Redesigning a nanobody against a Hyphomicrobiales membrane protein

The target was an integral membrane protein from Hyphomicrobiales.

Target sequence: MLRSNSRFSKMLRRASHAKRRGAFLLAAATGLGGAVLAPTPAFADFRVCNSTQNLVGVAIGYRTASGWVSEGWWRIEKSSCKTLIEGPLESRYYYLYAEDAASGGRWEGKVQMCVALTEFKIAGTNDCFARGFQRAGFQEYDTREQENWMVDLTDGPADNDTLTNSDASQ

Starting nanobody, numbered sequentially: QVQLVESGGGLVQSGDSLRLSCTASGRNVRFPVLGWYRQAPGKRRELVADISRIGFTDYADSVKGRFTISRDNTKDTVYLQMNSLKPEDTAVYYCNAKDSRTGVNYWGKGTQVTVSS

Computed backbone of the complex, before any changes:
């Protein structure tokens, strides 16, 4: 199965939340209390949630002043979330790869970056194999310079290698 | 169709090391979890260690710190480095491959590891 437009792909946008801690009290005025679901605080972050039934490993790619970096693995238990980048998002584009640890199902895209079988933080995207690493296809997320971003990993098709990515949509 | 071929067993002395190897093969089959089980005479088969495709591992308490599982995804091969072997590690070691989507378990024929004191 392939990705339909993920709920996130159009993104994404978003995330406004009246979402400050004490701000929950204000949501009453909006009638859009639902939106507040989300979130989070005044500080920006990049968060990934695992809405599947299994442990998921996540790697993230991004650009720094020193060049490209890929980093993993965050272990995200079923029905839980982790913040991968704390604080203001310094790049517009972020890249995710995720793999279900029990089934091998993958959330992937077309941008090749380096990964390793253990915890890693890898500089550069060239020559992954020659440097003793592996390669994985990362999905690009254009945050459009928003301060918050959330990606929700949902169950993919049970019988194939294609997975649906999800991201926060506003 | 799916075949698991183990190697590396043998007779060693207490304190020695051994490295087991198992190659899994099969058309159109994925091996998201590869692992090792062992069975001593008169005992039930028990998990020794397993490993996912992204390197997430589990170990039996009795082998933590002494055994290390690893895999090579390009060859679908799983390894068990066994250090500081003890007589209680004596068993037949079985390679295992699980396909959690189908529920099917595949087993190797086993390789004998004997640790003399």
């Amino acid at each position: 199965m392939l990705r339909s437009n993920s709920r996130f792909s159009k993104m994404l946008r978003r995330a406004s939340h009246a979402k400050r801690r004490g701000a929950f009290l204000l949501a009453a005025a909006t009638g859009l209390g639902g939106a507040v679901l989300a979130p989070t605080p005044a500080f920006a972050d990049f968060r990934v949630c695992n809405s599947t039934q299994n442990l998921v490993g996540v790697a993230i790619g991004y650009r720094t002043a020193s060049g490209w970096v890929s980093e993993g693995w965050w272990r995200i238990e079923k029905s839980s979330c982790k913040t991968l980048i704390e604080g203001p998002l310094e790049s517009r584009y972020y890249y995710l790869y995720a793999e279900d640890a029990a089934s091998g199902g993958r959330w992937e895209g077309k941008v090749q970056m380096c990964v390793a079988l253990t915890e890693f933080k890898i500089a550069g995207t060239n020559d992954c194999f020659a440097r003793g690493f592996q390669r994985a296809g990362f999905q690009e997320y254009d945050t459009r310079e928003q301060e918050n971003w959330m990606v929700d990993l949902t169950d993919g098709p049970a019988d194939n290698d294609t997975l649906t990515n999800s991201d926060a949509s506003q | 169709q799916v075949q698991l071929v183990e190697s590396g067993g043998g007779l060693v002395q207490s304190g020695d090391s051994l490295r087991l190897s198992c190659t899994a093969s099969g058309r159109n089959v994925r091996f998201p979890v590869l692992g090792w089980y062992r069975q001593a005479p008169g005992k039930r088969r028990e998990l020794v260690a397993d490993i996912s495709r992204i390197g997430f591992t589990d170990y039996a308490d009795s082998v933590k710190g002494r055994f290390t599982i690893s895999r090579d995804n390009t060859k679908d091969t799983v390894y068990l480095q066994m250090n500081s072997l003890k007589p209680e590690d004596t068993a037949v070691y079985y390679c295992n491959a699980k396909d959690s989507r189908t529920g099917v378990n595949y087993w190797g024929k086993g390789t004998q590891v004997t640790v003399s004191s």

All structures and outcomes here were computed, and none was measured in the laboratory.

The first mutant, R101V, replaced a CDR3 arginine that only grazed target S103 and D159. It ranked far worse than the start, which remained the incumbent. No reliable binding pose emerged, a loss that the arginine's faint contacts did not explain.

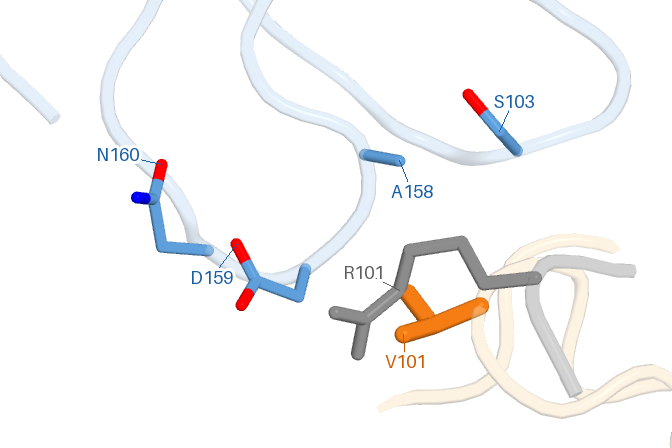
R101V near target S103 and D159, with the old side chain gray, the new one orange and target residues blue. Here and below, any dashes link polar atoms that lie close in one sampled model; the text goes by what most predictions agree on, which may be fewer bonds.

I54M+D99N changed a CDR2 isoleucine lying against target G57, W73 and E99, and a CDR3 aspartate with no consistent partner. The pair was predicted to boost binding and was kept. M54 retained those contacts and added target A101, while N99 met target S103 and hydrogen-bonded to its backbone. Nearby, binder S100 gained a main-chain hydrogen bond with target A102, and binder R101 settled against target S103. Methionine's flexible reach and the amide's ability to donate a hydrogen bond may both have helped.

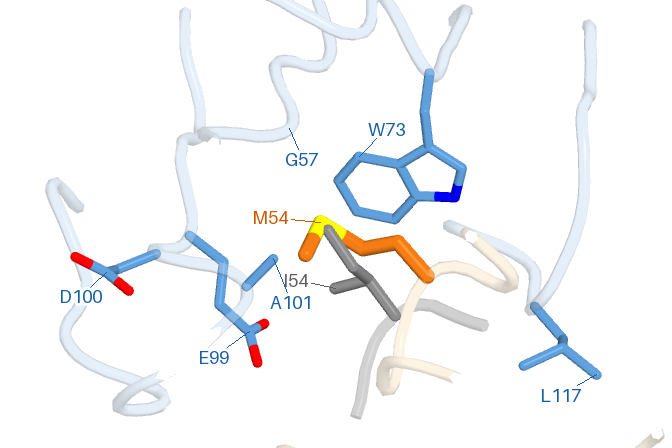
I54M among target G57, W73, E99 and A101.

S52Y enlarged a CDR2 serine that rested on target A101. This mutant ranked better and became the incumbent. The tyrosine spanned target L55, A101 and A102, probably burying more nonpolar surface. Target R75 also gained a hydrogen bond to the backbone of binder T57 and a salt bridge with binder D58.

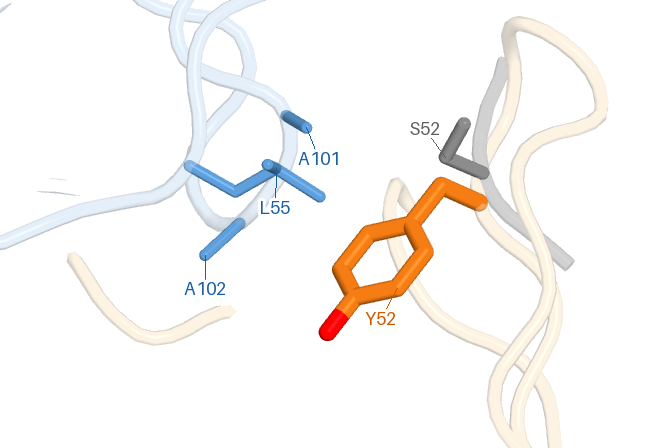
S52Y beside target L55, A101 and A102.

T57A+N99F altered the threonine bonded to target R75 and the asparagine bonded to target S103. Together they were predicted to diminish binding. A57 only brushed R75, F99 found no lasting partner, and the main-chain bond from binder S100 to target A102 disappeared, along with some packing by binder P32 and M54. A phenyl ring cannot replace an amide's hydrogen bond, though either change could have contributed.

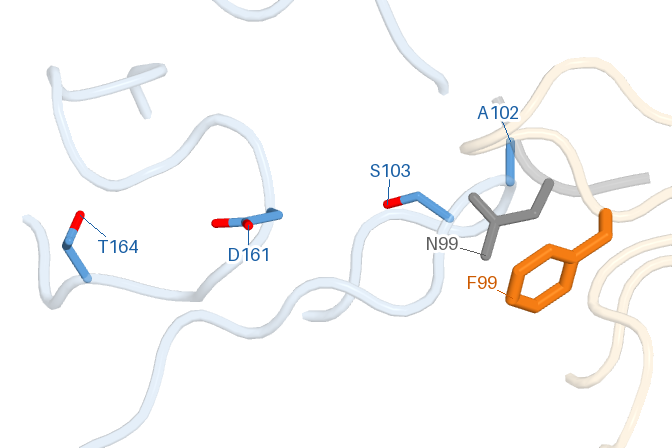
N99F near target A102 and S103.

T57V swapped the threonine whose backbone bonded to target R75 for a similarly shaped residue. The ranking was essentially unchanged, and the incumbent stayed. Valine made the same backbone bond, suggesting that the hydroxyl was dispensable.

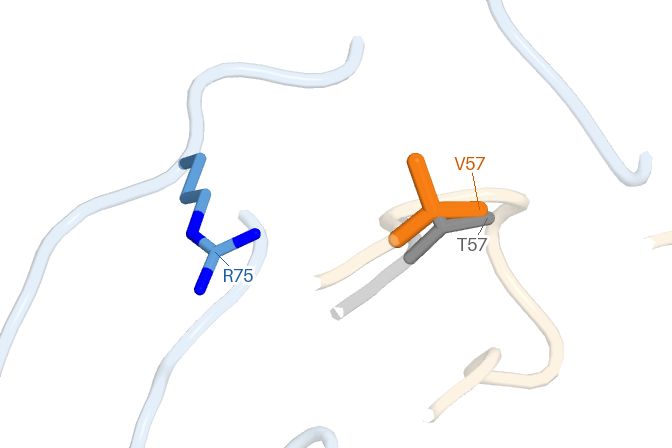
T57V beside target R75.

N99L removed the binder's amide from beside the backbone of target S103. It ranked worse. Leucine merely skimmed target A102 and S103, and binder S100 again lost its main-chain bond to A102. Since leucine is close to asparagine in size, hydrogen bonding was probably what seated this part of CDR3.

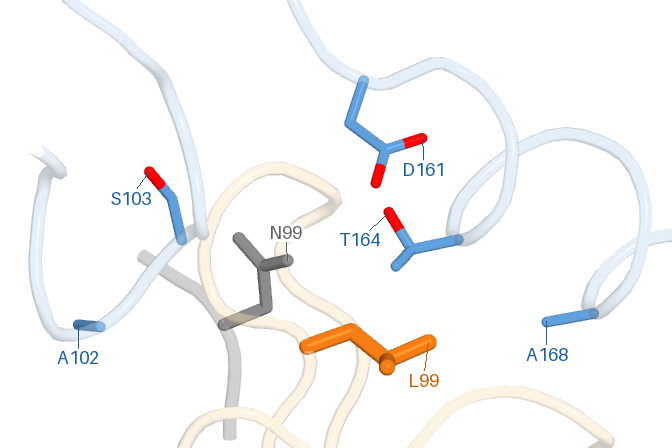
N99L near target A102 and S103.

F31T replaced a CDR1 phenylalanine that had no persistent contact with the target. Predicted binding held level, and the change was not kept. Threonine made no steady contact either.

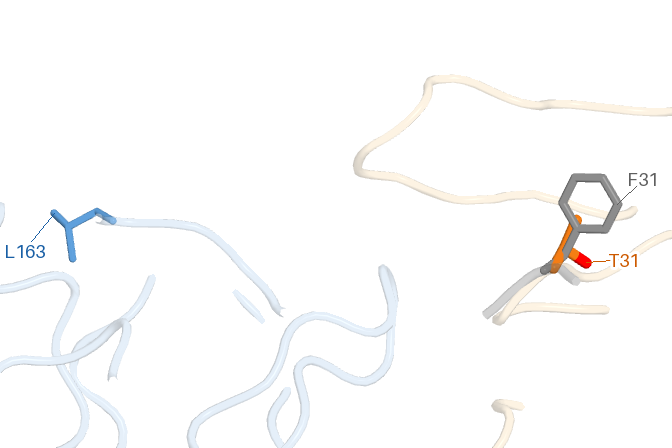
F31T with target L163.

F31G removed that same unengaged side chain altogether. The mutant ranked about even with the incumbent, which kept F31. Glycine found no partner, although binder F56 picked up target A101. Position 31 appeared to contribute little to the interface.

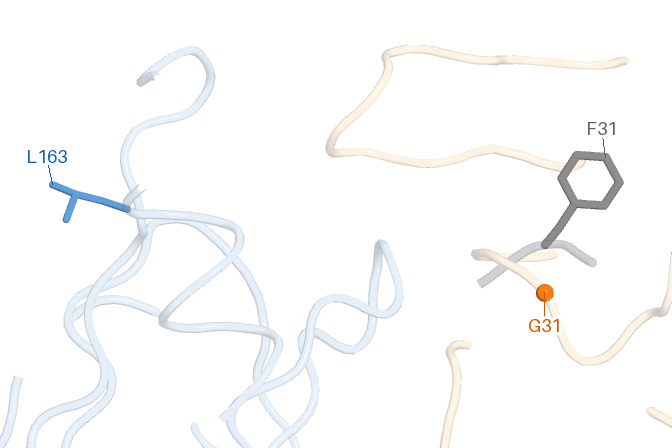
F31G with target L163.

F56D put a carboxylate in place of the CDR2 ring that lay across target L55, G57, W73 and R75. It was predicted to diminish binding sharply, and no dependable pose remained. Even with R75 nearby, a short, charged side chain was presumably a poor cover for this largely nonpolar patch.

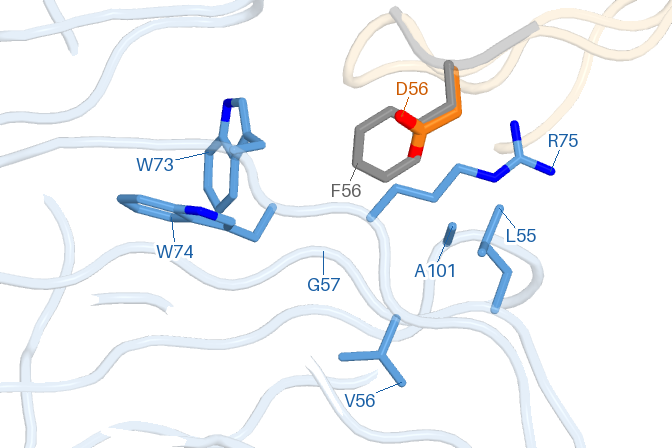
F56D against target L55, G57, W73 and R75.

T57V+S100A+R101S changed binder residues that touched target R75, A102 and S103, respectively. The combination ranked better, and all three changes were carried forward. V57 and A100 preserved the main-chain hydrogen bonds, and A100 still lay against A102, but the old serine's additional bond was gone and S101 only brushed S103. These contacts did not explain the gain. T57V had been neutral alone, which pointed toward the CDR3 changes without separating them.

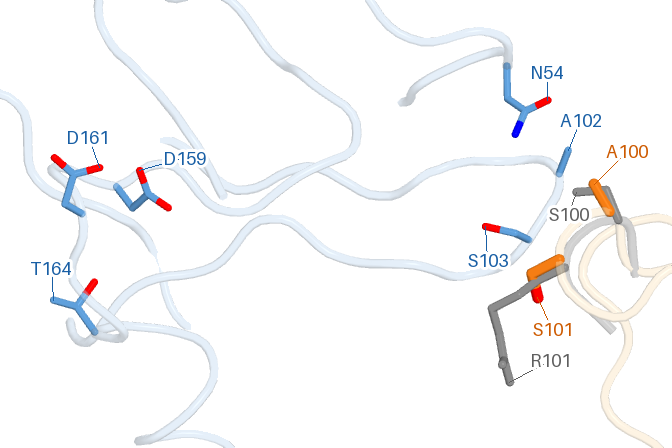
S100A and R101S near target A102, S103 and D159.

V57N placed a polar side chain on the residue whose backbone held target R75. It made no appreciable difference to the ranking, so valine stayed. The bond persisted, as one might expect of a main-chain interaction.

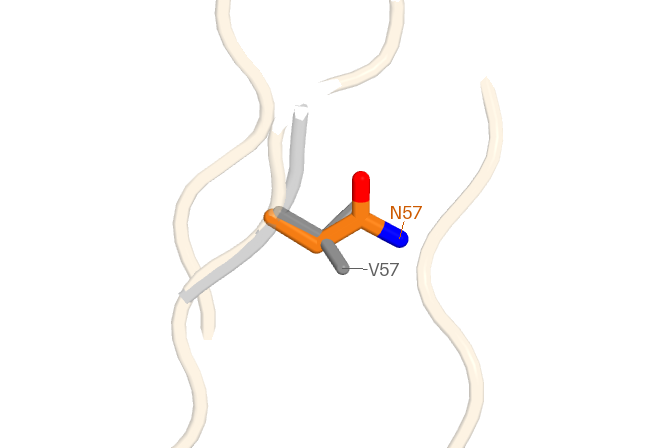
V57N, with no target residue close enough to draw.

Y52F+F56G took the hydroxyl from the tyrosine on target L55 and A101, and the whole ring from the phenylalanine on target L55, G57, W73 and R75. The mutant ranked far worse and could not be placed with confidence. Given F56D, the missing ring was the likelier cause, although Y52F was never tried alone.

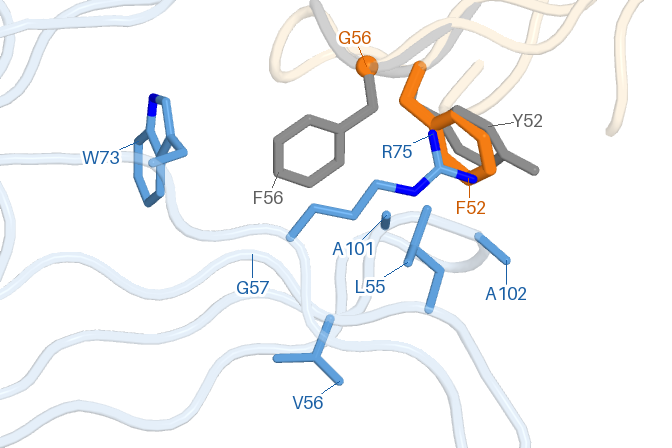
Y52F and F56G near target L55, W73, R75 and A101.

G55D added a side chain to a CDR2 glycine that lightly touched target L117 and T118. The change was predicted to boost binding and joined the incumbent. D55 rested against T118, while binder R53 gained a main-chain hydrogen bond with target A101 and contact with both A101 and G104. The aspartate formed no salt bridge with the target, so the benefit may have come from better seating of the loop.

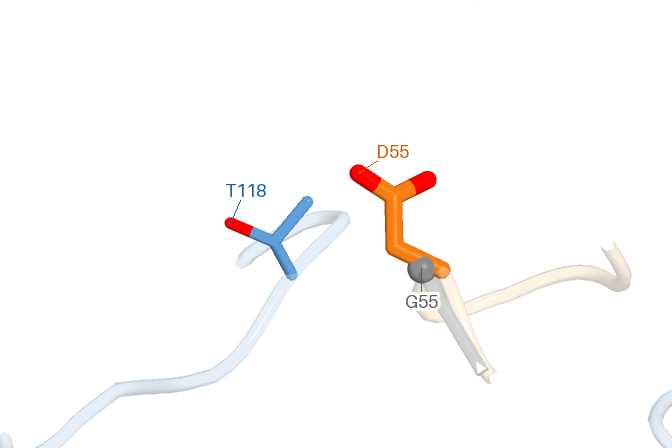
G55D beside target T118.

R53N+F56D replaced the arginine that formed a salt bridge with target E99 and touched A101 and G104, along with the ring covering the patch around target W73. Predicted binding fell steeply, leaving no credible pose. F56D had done as much alone, so the cost of losing the arginine could not be judged.

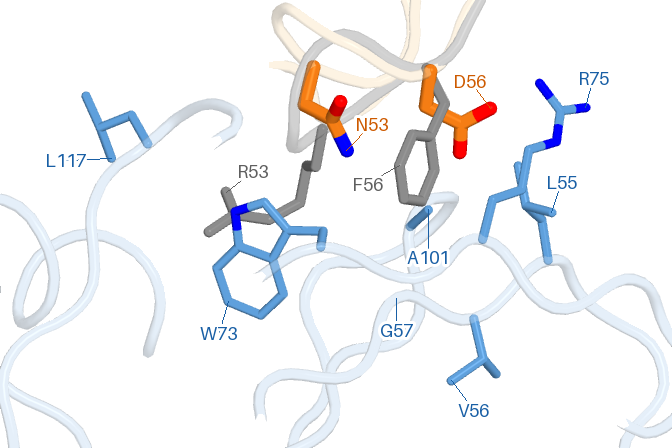
R53N and F56D near target L55, W73, R75 and A101.

R30Y+D55Q changed a CDR1 arginine without a steady partner and the aspartate on target T118. This pair ranked far worse. Y30 reached target G104 and Q55 still touched T118, but the pose shifted and binder R53 lost its hold on target A101 and G104. The tyrosine may have competed with R53 for space, or the longer glutamine may have unsettled CDR2.

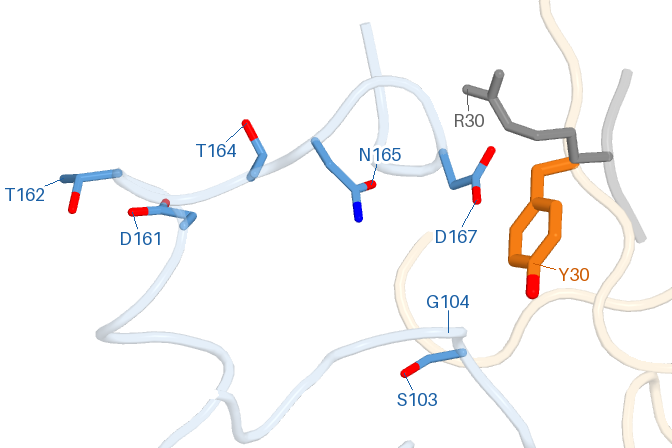
R30Y near target S103 and G104.

P32V+Y52M+D55S altered the CDR1 proline on target A102 and S103, the tyrosine on target L55 and A101, and the aspartate on target T118. A large loss of binding was predicted, with no convincing pose. Giving up proline's rigidity while reshaping the CDR2 contacts may have been too much, but no single change could be blamed.

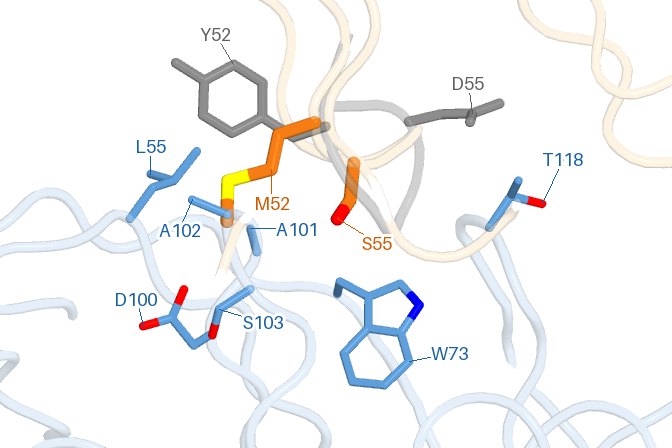
Y52M and D55S near target L55, A101 and T118.

P32N+M54I+S101D replaced the same proline, the methionine on target G57, W73, E99 and A101, and the serine skimming target S103. It ranked far worse than the incumbent. N32 hydrogen-bonded to the backbone of target A102, but I54 lacked the A101 contact and D101 had no stable partner. In the shifted pose, binder R53 left target A101 and G104 for L117. The new hydrogen bond apparently could not offset that rearrangement.

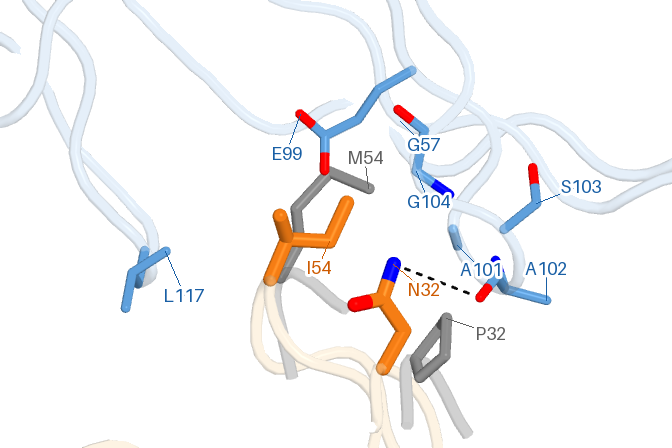
P32N and M54I near target E99, A101, A102 and S103.

Y52M+M54F+D58T changed the tyrosine on target L55 and A101, the methionine on the patch around target W73, and the aspartate paired with target R75. These changes were predicted to diminish binding greatly. M52 and F54 touched the same residues as their predecessors, while T58 made a hydrogen bond in place of the salt bridge. The lost charge pairing was a plausible cause, though a poorer fit at 52 or 54 could also have mattered.

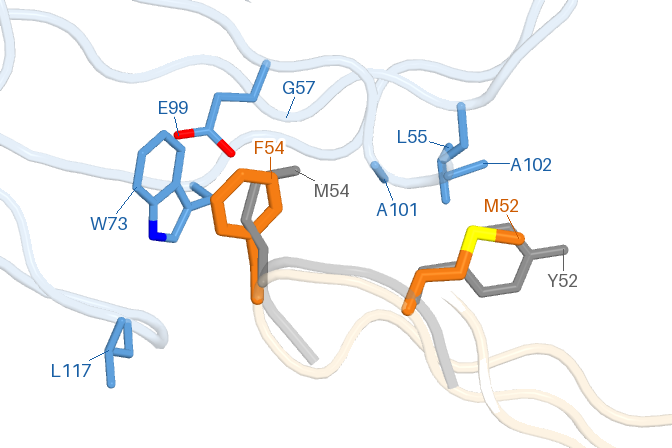
Y52M and M54F among target L55, G57, W73, E99 and A101.

The best design carried S52Y+I54M+G55D+T57V+D99N+S100A+R101S and ranked far better than the start, with a confidently predicted interface.

Final sequence: QVQLVESGGGLVQSGDSLRLSCTASGRNVRFPVLGWYRQAPGKRRELVADIYRMDFVDYADSVKGRFTISRDNTKDTVYLQMNSLKPEDTAVYYCNAKNASTGVNYWGKGTQVTVSS

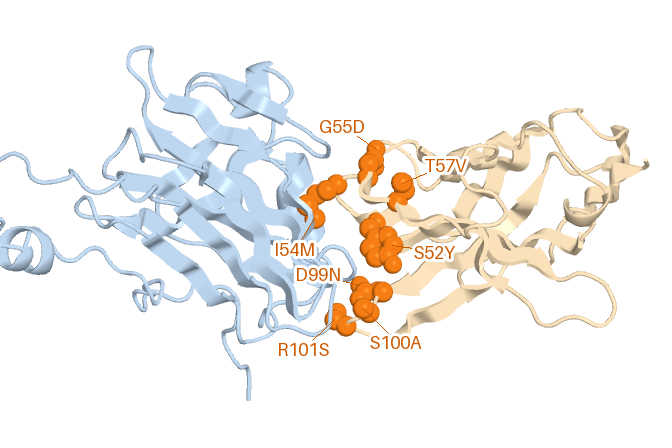
The final complex, with the target pale blue, the binder pale orange and side chains that differ from the start as orange spheres.

The predictions favored a binder that gripped this target mainly through CDR2. That meant an aromatic ring at 56 over target L55, G57, W73 and R75, a tyrosine at 52 over target L55 and A101, and a flexible methionine at 54 reaching from target W73 to A101. Around this core, binder R53 and D58 paired with target E99 and R75, and aspartate was preferred to glycine at 55, beside target T118.

The target's A102–S103 loop was held by the binder's small nonpolar P32, V33 and A100, partly through backbone hydrogen bonding. Asparagine was favored over leucine at binder position 99, although its direct contact was no longer evident in the final model. Binder positions 31 and 57 tolerated varied side chains, with the backbone bond at 57 intact in each tolerated case. The predictions argued against removing the ring at 56, putting hydrophobic residues at 99 or valine at 101, and combining changes that replaced P32, broke the D58 salt bridge or drew R53 away from target A101 and G104.